# Nanobody variants against yeast mL61

The target is large ribosomal subunit protein mL61 from Saccharomyces cerevisiae.

Target sequence: MSKVAQQLKFLNKISATTRLPQILVDPKKYSGLRLTFQTKNHNGHMGARVFWHNYLPTLQFYNPRMKFDVIRIKNEDKQKSVPCKLEILSHEGSVVETIDMRNKMHEDIMKDLLDKIEHVPLPENEIIRVGPQESII

Starting nanobody, numbered sequentially along the chain: AVQLQASGGGFVQPGGSLRLSCAASGFTSYLGLMGWFRQAPGKEREFVSAINLDDGTTYYADSVKGRFTISRDNSKNTVYLQMNSLRAEDTATYYCAAKHVPFLFGAEQFAYWGQGTQVTVSS

Modelled complex:
Amino acid sequence: MSKVAQQLKFLNKISATTRLPQILVDPKKYSGLRLTFQTKNHNGHMGARVFWHNYLPTLQFYNPRMKFDVIRIKNEDKQKSVPCKLEILSHEGSVVETIDMRNKMHEDIMKDLLDKIEHVPLPENEIIRVGPQESII
Amino acid sequence: AVQLQASGGGFVQPGGSLRLSCAASGFTSYLGLMGWFRQAPGKEREFVSAINLDDGTTYYADSVKGRFTISRDNSKNTVYLQMNSLRAEDTATYYCAAKHVPFLFGAEQFAYWGQGTQVTVSS
Repeated sequence: MSKVAQQLKFLNKISATTRLPQILVDPKKYSGLRLTFQTKNHNGHMGARVFWHNYLPTLQFYNPRMKFDVIRIKNEDKQKSVPCKLEILSHEGSVVETIDMRNKMHEDIMKDLLDKIEHVPLPENEIIRVGPQESII
Repeated sequence: AVQLQASGGGFVQPGGSLRLSCAASGFTSYLGLMGWFRQAPGKEREFVSAINLDDGTTYYADSVKGRFTISRDNSKNTVYLQMNSLRAEDTATYYCAAKHVPFLFGAEQFAYWGQGTQVTVSS
């Protein structure tokens, strides 16, 4: 696979093959999301990091007017508990919902977000595919 | 879901003008692009014009540039197509279309379609 084809396959992962975060949110109702979690993965923070890396790019791609704030807290003390939360922000910037990300898989965090945020699914024919693509049929 | 209602078609002599309207209702705050396609008998549906609902950028097929103007009413979810200097070749059923992602103008890329309105330019 050529270097260009590998780059297009990576971009296509953001736009097309990562399905669960393929949603649209109302920019008149929401201004963004704010993630707060520690820099180390201990104390149940791994799911938040995976959500940040694997789902946030797709969410941003289809909702370019939303802001995604990621706040990382340094915490070397395994006995100290720091916030591990996902906040949904109103258009005016106030927190309207808070989701606890601690000890959750990224998929479960995404499902919790879908339950709390008003959204519509991205129509299948609006999914952007770049480079060589296989038939879905 | 989004519903689109197109109106404003009719009969006009060559050189005349018509103004088409397309009203969007339902889940409209999620729309990123609205526009117009047309289809003459025996031909494929072709792109005419579109407007980006975020920044107002307008797009035109080469065949209508300089003659057609697309605009939007910011107080309503309505777009307009002002068609001037009409020609017999503009005779077609005109369809309003909308989508969430504000680029790519192929007909297959549009999620929502209105019922057509007939434009007939007769010599």

All structures and binding outcomes here are computed, not measured.

## 1. Ala111→Ser

With Ala111→Ser in CDR3, the nanobody is predicted to bind far better than the starting design. Alanine rests against the target's Pro123 and Glu126, whereas serine hydrogen-bonds to Asn125 and Glu126. The hydroxyl probably satisfies these polar helical residues while adding little bulk. This variant becomes the template, the running best on which further swaps are made.

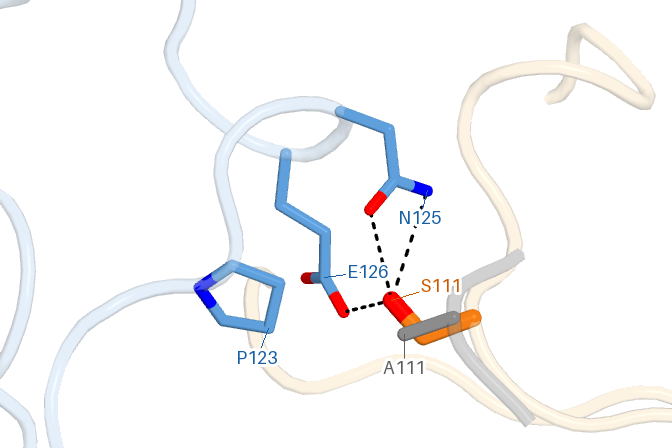
Ala111→Ser, with the old side chain gray, the new one orange, and target residues Pro123, Asn125 and Glu126 blue. In every panel, a dashed line is a polar contact in that particular model; a bond that most other predictions lack is treated as absent in the text.

## 2. Gln109→Phe

Gln109→Phe, also in CDR3, leaves the prediction about level. Both side chains only graze the target's Asn125 and Glu126. Elsewhere, binder Ser29 gains contacts with target Lys28 and Arg65, while binder Asp54 loses its salt bridge to Arg65 and binder Phe103 leaves target Ile128. These shifts may cancel, and Gln109 stays.

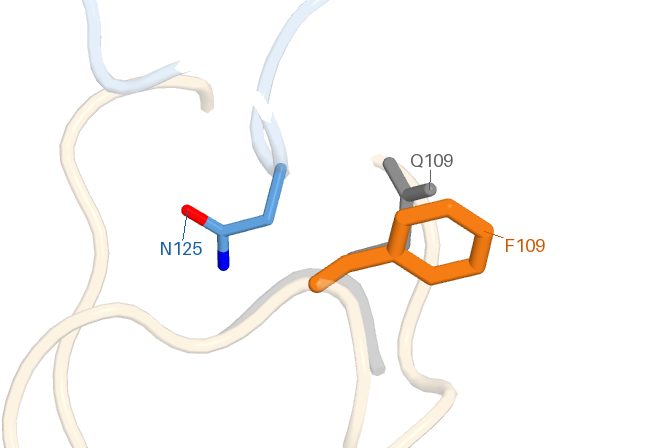
Gln109→Phe beside target Asn125.

## 3. Tyr30→Leu

The CDR1 swap Tyr30→Leu outperforms the template in silico. Both residues lie against the target's Leu24, Val25, Asp26 and Val120, so the contacts alone do not explain the gain. Perhaps a smaller aliphatic side chain fits this mostly nonpolar loop surface more comfortably. Leu30 is carried forward.

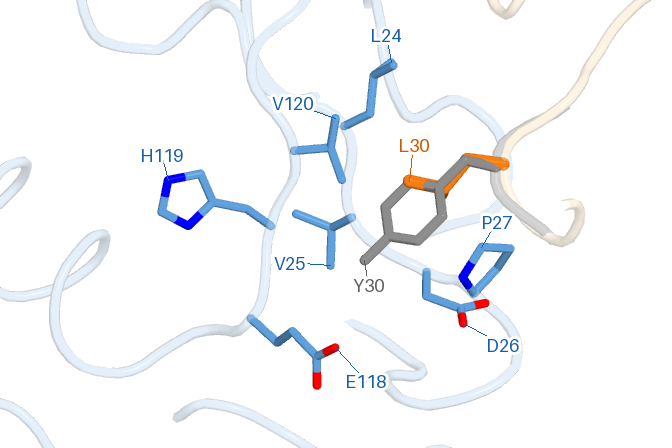
Tyr30→Leu among target residues including Leu24, Val25, Asp26 and Val120.

## 4. His100→Asn

In CDR3, His100→Asn makes no appreciable difference to predicted binding. Asparagine keeps histidine's contacts with target Leu24 and Glu126, including the backbone hydrogen bond to Glu126. It gives up target Pro123 and adds a hydrogen bond to Glu126, apparently an even trade. The template retains His100.

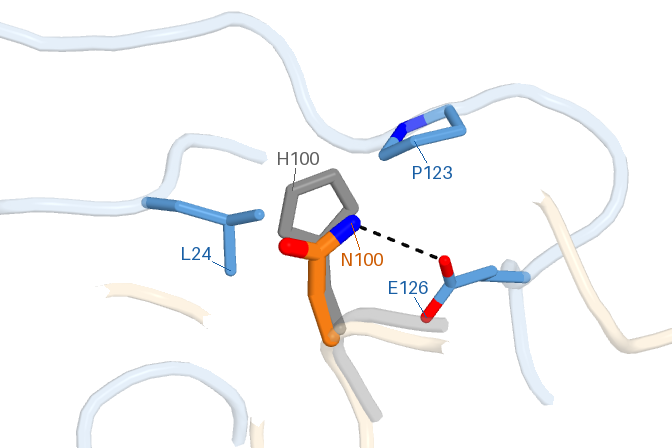
His100→Asn with target Leu24, Pro123 and Glu126.

## 5. Asp54→Met

Asp54→Met in CDR2 roughly ties with the template. Methionine forfeits the salt bridge to target Arg65 but lies along both Pro64 and Arg65. The binder's CDR3 picks up target Ile136 and Ile137, while its CDR1 loses some contact with Val25 and Val120. The charge at position 54 seems replaceable, but the swap is not kept.

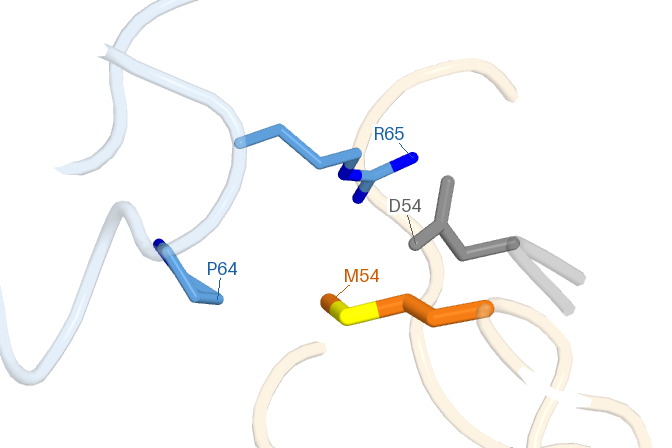
Asp54→Met next to target Pro64 and Arg65.

## 6. Gln109→Ser

The Gln109→Ser variant is predicted to bind about as well as the template. Where glutamine hardly reaches the target, serine makes a backbone hydrogen bond to Asn125. Binder Phe27 meanwhile loses touch with target Val120, and the template is unchanged.

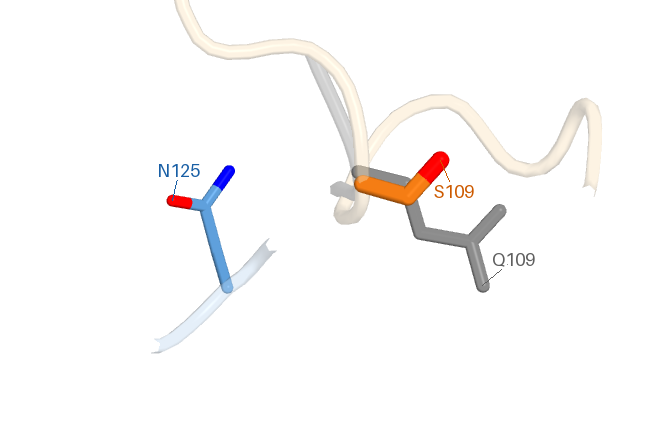
Gln109→Ser near target Asn125.

## 7. Gln109→Phe

Gln109→Phe, now made on the template carrying Leu30, comes out behind in the prediction. The ring merely brushes target Asn125 and Glu126, as glutamine does, and binder Phe103 gains a contact with target Phe61. Nothing here explains the decline, or why the same swap is neutral in variant 2. Glutamine stays.

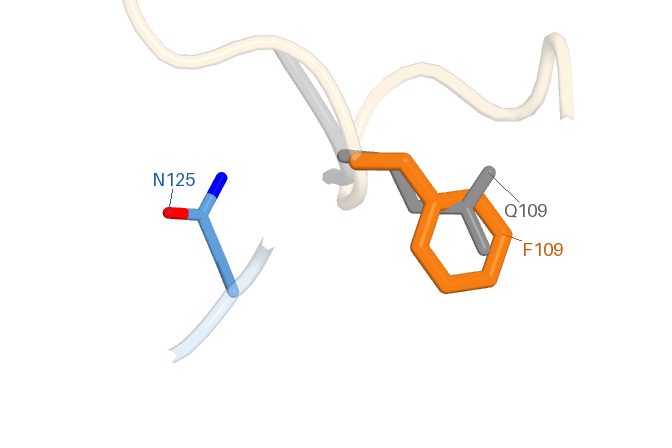
Gln109→Phe and the target's Asn125.

## 8. Ser111→Ala

The reversal Ser111→Ala underperforms by a wide margin in silico. Alanine settles back against target Pro123 and Glu126, and the hydrogen bonds to Asn125 and Glu126 vanish. Binder Glu108 also loses its backbone bond to Asn125, and binder Val101 parts from target Ile128. This suggests that serine, which is retained, helps seat the surrounding loop.

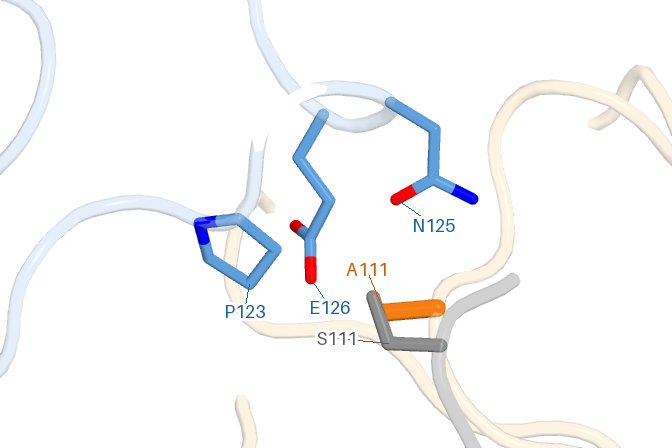
Ser111→Ala facing target Pro123, Asn125 and Glu126.

## 9. Ser111→Leu

Ser111→Leu is predicted to bind far worse. Leucine cannot make serine's side-chain hydrogen bonds and only skims target Pro123, Asn125 and Glu126. Binder Lys99 and His100 form new polar contacts with Glu126, but these do not rescue it. Since both small and large nonpolar residues fall short, the hydroxyl is probably what matters, and Ser111 remains.

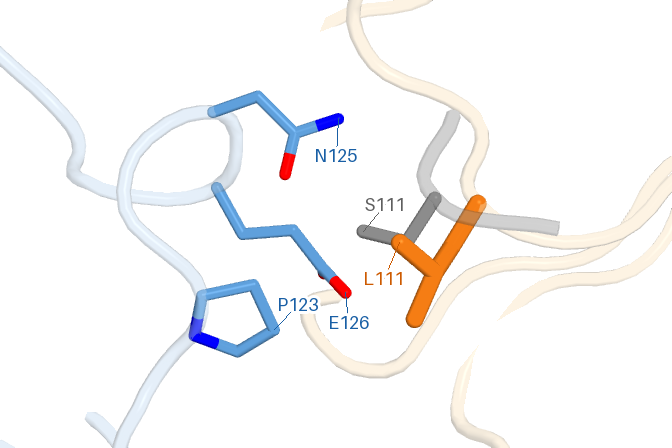
Ser111→Leu alongside target Pro123, Asn125 and Glu126.

## 10. Leu30→Thr

With Leu30→Thr, the variant comes out slightly behind in the prediction. Threonine reaches target Leu24 but lets go of Val25, Asp26 and Val120, presumably because it is too short to span the patch. A new backbone hydrogen bond between binder Leu31 and target Arg65 may soften the loss. The template keeps leucine.

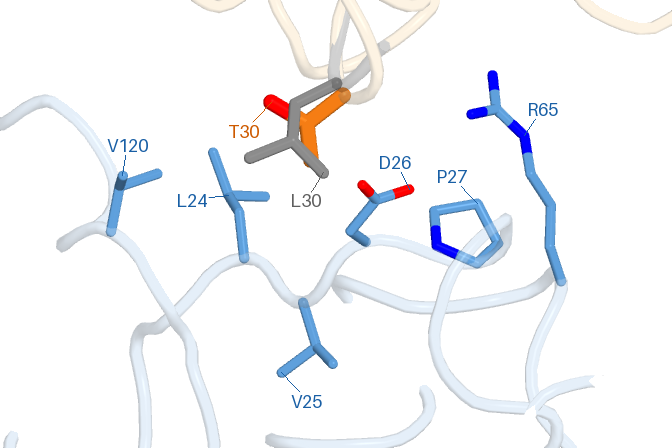
Leu30→Thr amid target residues including Leu24, Val25, Asp26, Arg65 and Val120.

## 11. Gln109→Asn

Predicted binding is essentially unchanged by Gln109→Asn. The shorter amide turns a glancing contact into a hydrogen bond with the backbone of target Asn125. Binder Lys99 also gains a salt bridge to target Glu126, and binder Leu104 meets target Ile136 and Ile137. As with serine at this position, added contacts bring no clear benefit, so Gln109 is retained.

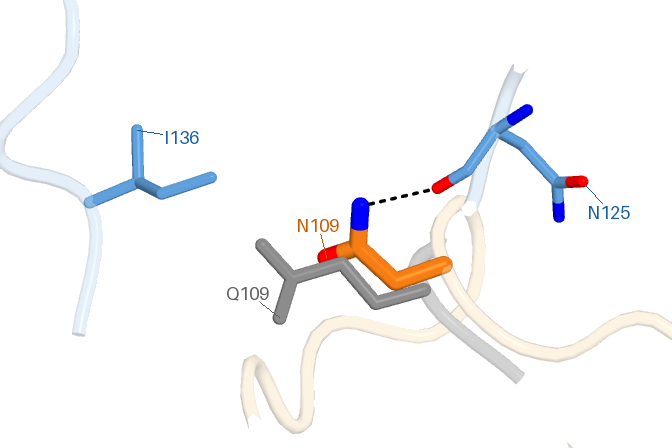
Gln109→Asn with target Asn125 and Ile136.

## 12. Asn52→Asp

The CDR2 swap Asn52→Asp performs on a par with the template in silico. Neither residue touches the target consistently, which probably explains why the added charge is tolerated. A few contacts shift elsewhere without net effect, and the swap is set aside.

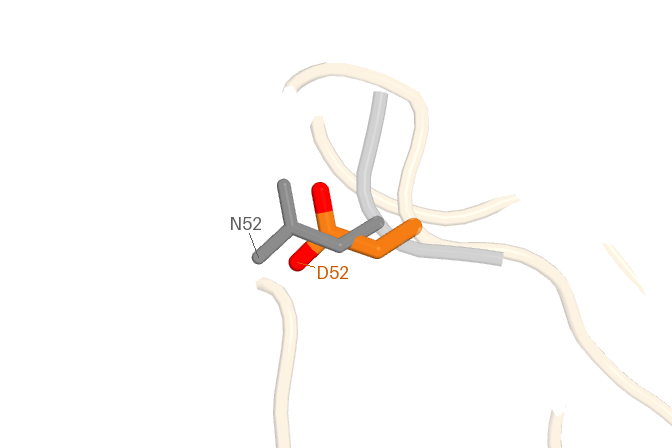
Asn52→Asp, with no target residue near enough to draw.

## 13. Lys99→Glu

Lys99→Glu in CDR3 comes out far behind in the prediction. Lysine lies against target Glu126, but with glutamate the nanobody has no reliably predicted placement, so its new contacts cannot be read. Repulsion between the two carboxylates is a plausible cause. Lys99 stays.

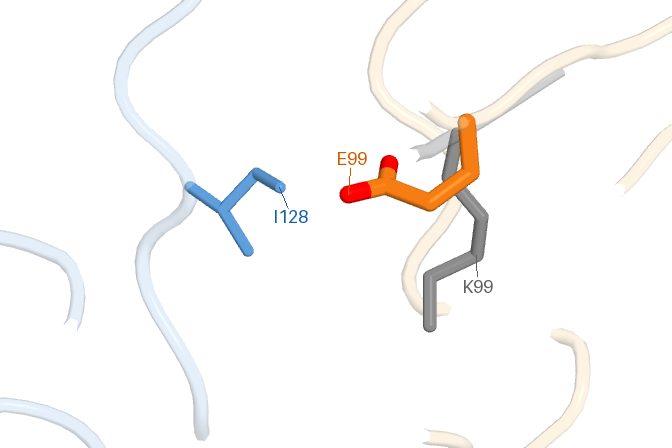
Lys99→Glu, with the old binder laid onto the new pose and target Ile128 drawn.

## 14. Val101→Leu

Lengthening a CDR3 side chain with Val101→Leu gives a variant predicted to bind worse. Leucine keeps valine's contacts with target Tyr62 and Ile128 and its backbone hydrogen bond to Glu126, and now also presses against Glu126. Elsewhere, binder Lys76 approaches the like-charged target Lys28, and binder Asp54 loses its packing with target Arg65. The extra bulk may nudge the whole nanobody into a less favorable position. Valine is kept.

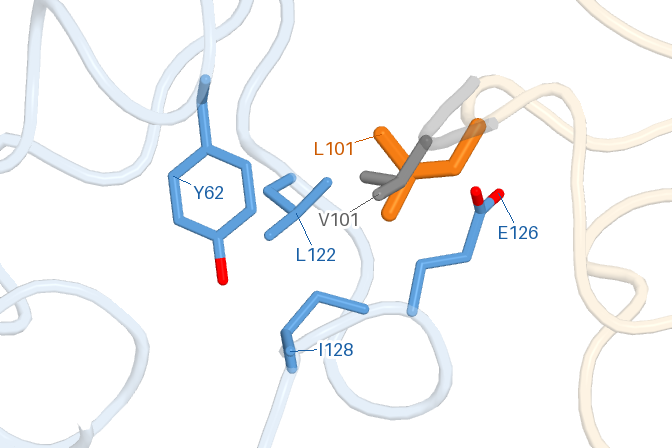
Val101→Leu among target Tyr62, Leu122, Glu126 and Ile128.

## 15. Asp54→Tyr

Asp54→Tyr comes out ahead in the prediction. Tyrosine gives up the salt bridge to target Arg65 and lies against both Pro64 and Arg65. Methionine reaches the same pair without a gain, so touching them is not enough. A flat ring may suit the proline and arginine better, and tyrosine also spares the CDR1 contacts lost with methionine. Tyr54 joins the template.

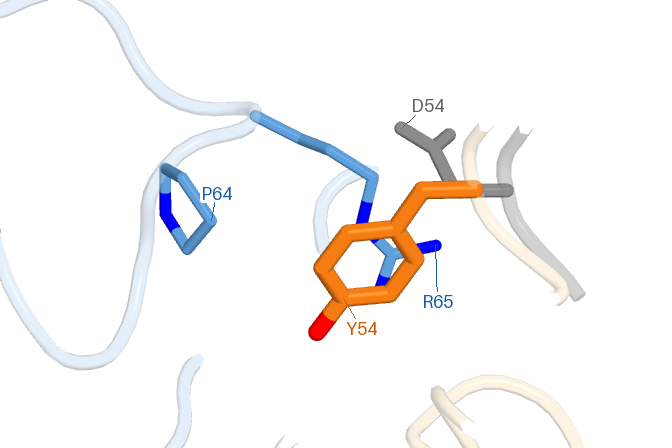
Asp54→Tyr beside target Pro64 and Arg65.

## 16. Lys99→Arg

Lys99→Arg underperforms the template heavily in silico. Arginine turns lysine's contact with target Glu126 into a salt bridge, but binder Leu30 leaves target Leu24, binder Val101 leaves target Ile128, and binder Glu108 loses its backbone bond to target Asn125. The bulkier guanidinium group may unsettle the interface, implying that shape matters here as well as charge. The template keeps lysine.

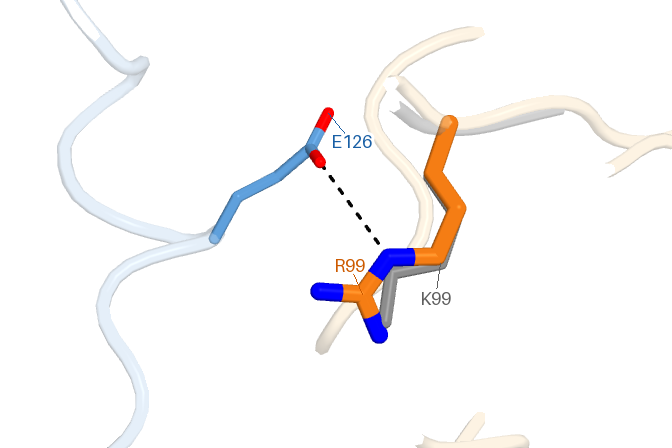
Lys99→Arg opposite target Glu126.

## The best design and what the target favors

The best design combines Tyr30→Leu, Asp54→Tyr and Ala111→Ser. It is predicted to bind far better than the start, with a confidently modelled interface.

Final sequence: AVQLQASGGGFVQPGGSLRLSCAASGFTSLLGLMGWFRQAPGKEREFVSAINLYDGTTYYADSVKGRFTISRDNSKNTVYLQMNSLRAEDTATYYCAAKHVPFLFGAEQFSYWGQGTQVTVSS

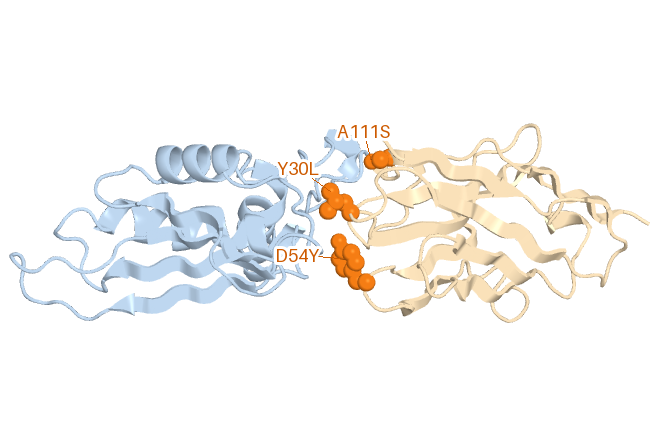
The final complex, with the target pale blue, the binder pale orange, and side chains that differ from the start as orange spheres.

The predictions favor a binder whose CDR3 grips the target's Asn125 and Glu126. Binder His100, Val101, Glu108 and Phe110 supply backbone hydrogen bonds to this pair, while position 111 calls for serine's small hydroxyl side chain and position 99 for lysine. Alongside, a compact valine at 101, with Phe103 and Leu104, covers the target's hydrophobic Phe61, Tyr62 and Ile128.

In CDR1, Ser29 hydrogen-bonds to target Asp26, and a medium-sized aliphatic residue at 30 best suits the patch around target Leu24, Val25 and Val120. In CDR2, tyrosine is preferred at 54, against target Pro64 and Arg65. The swaps tried at binder positions 52, 100 and 109 offer no gain.

The predictions disfavor alanine or leucine at 111 and glutamate or arginine at 99 most strongly, followed by leucine at 101, tyrosine at 30 and, slightly, threonine at 30. Phenylalanine at 109 is neutral at best. An extra hydrogen bond or salt bridge does not by itself ensure better predicted binding, especially when other contacts give way.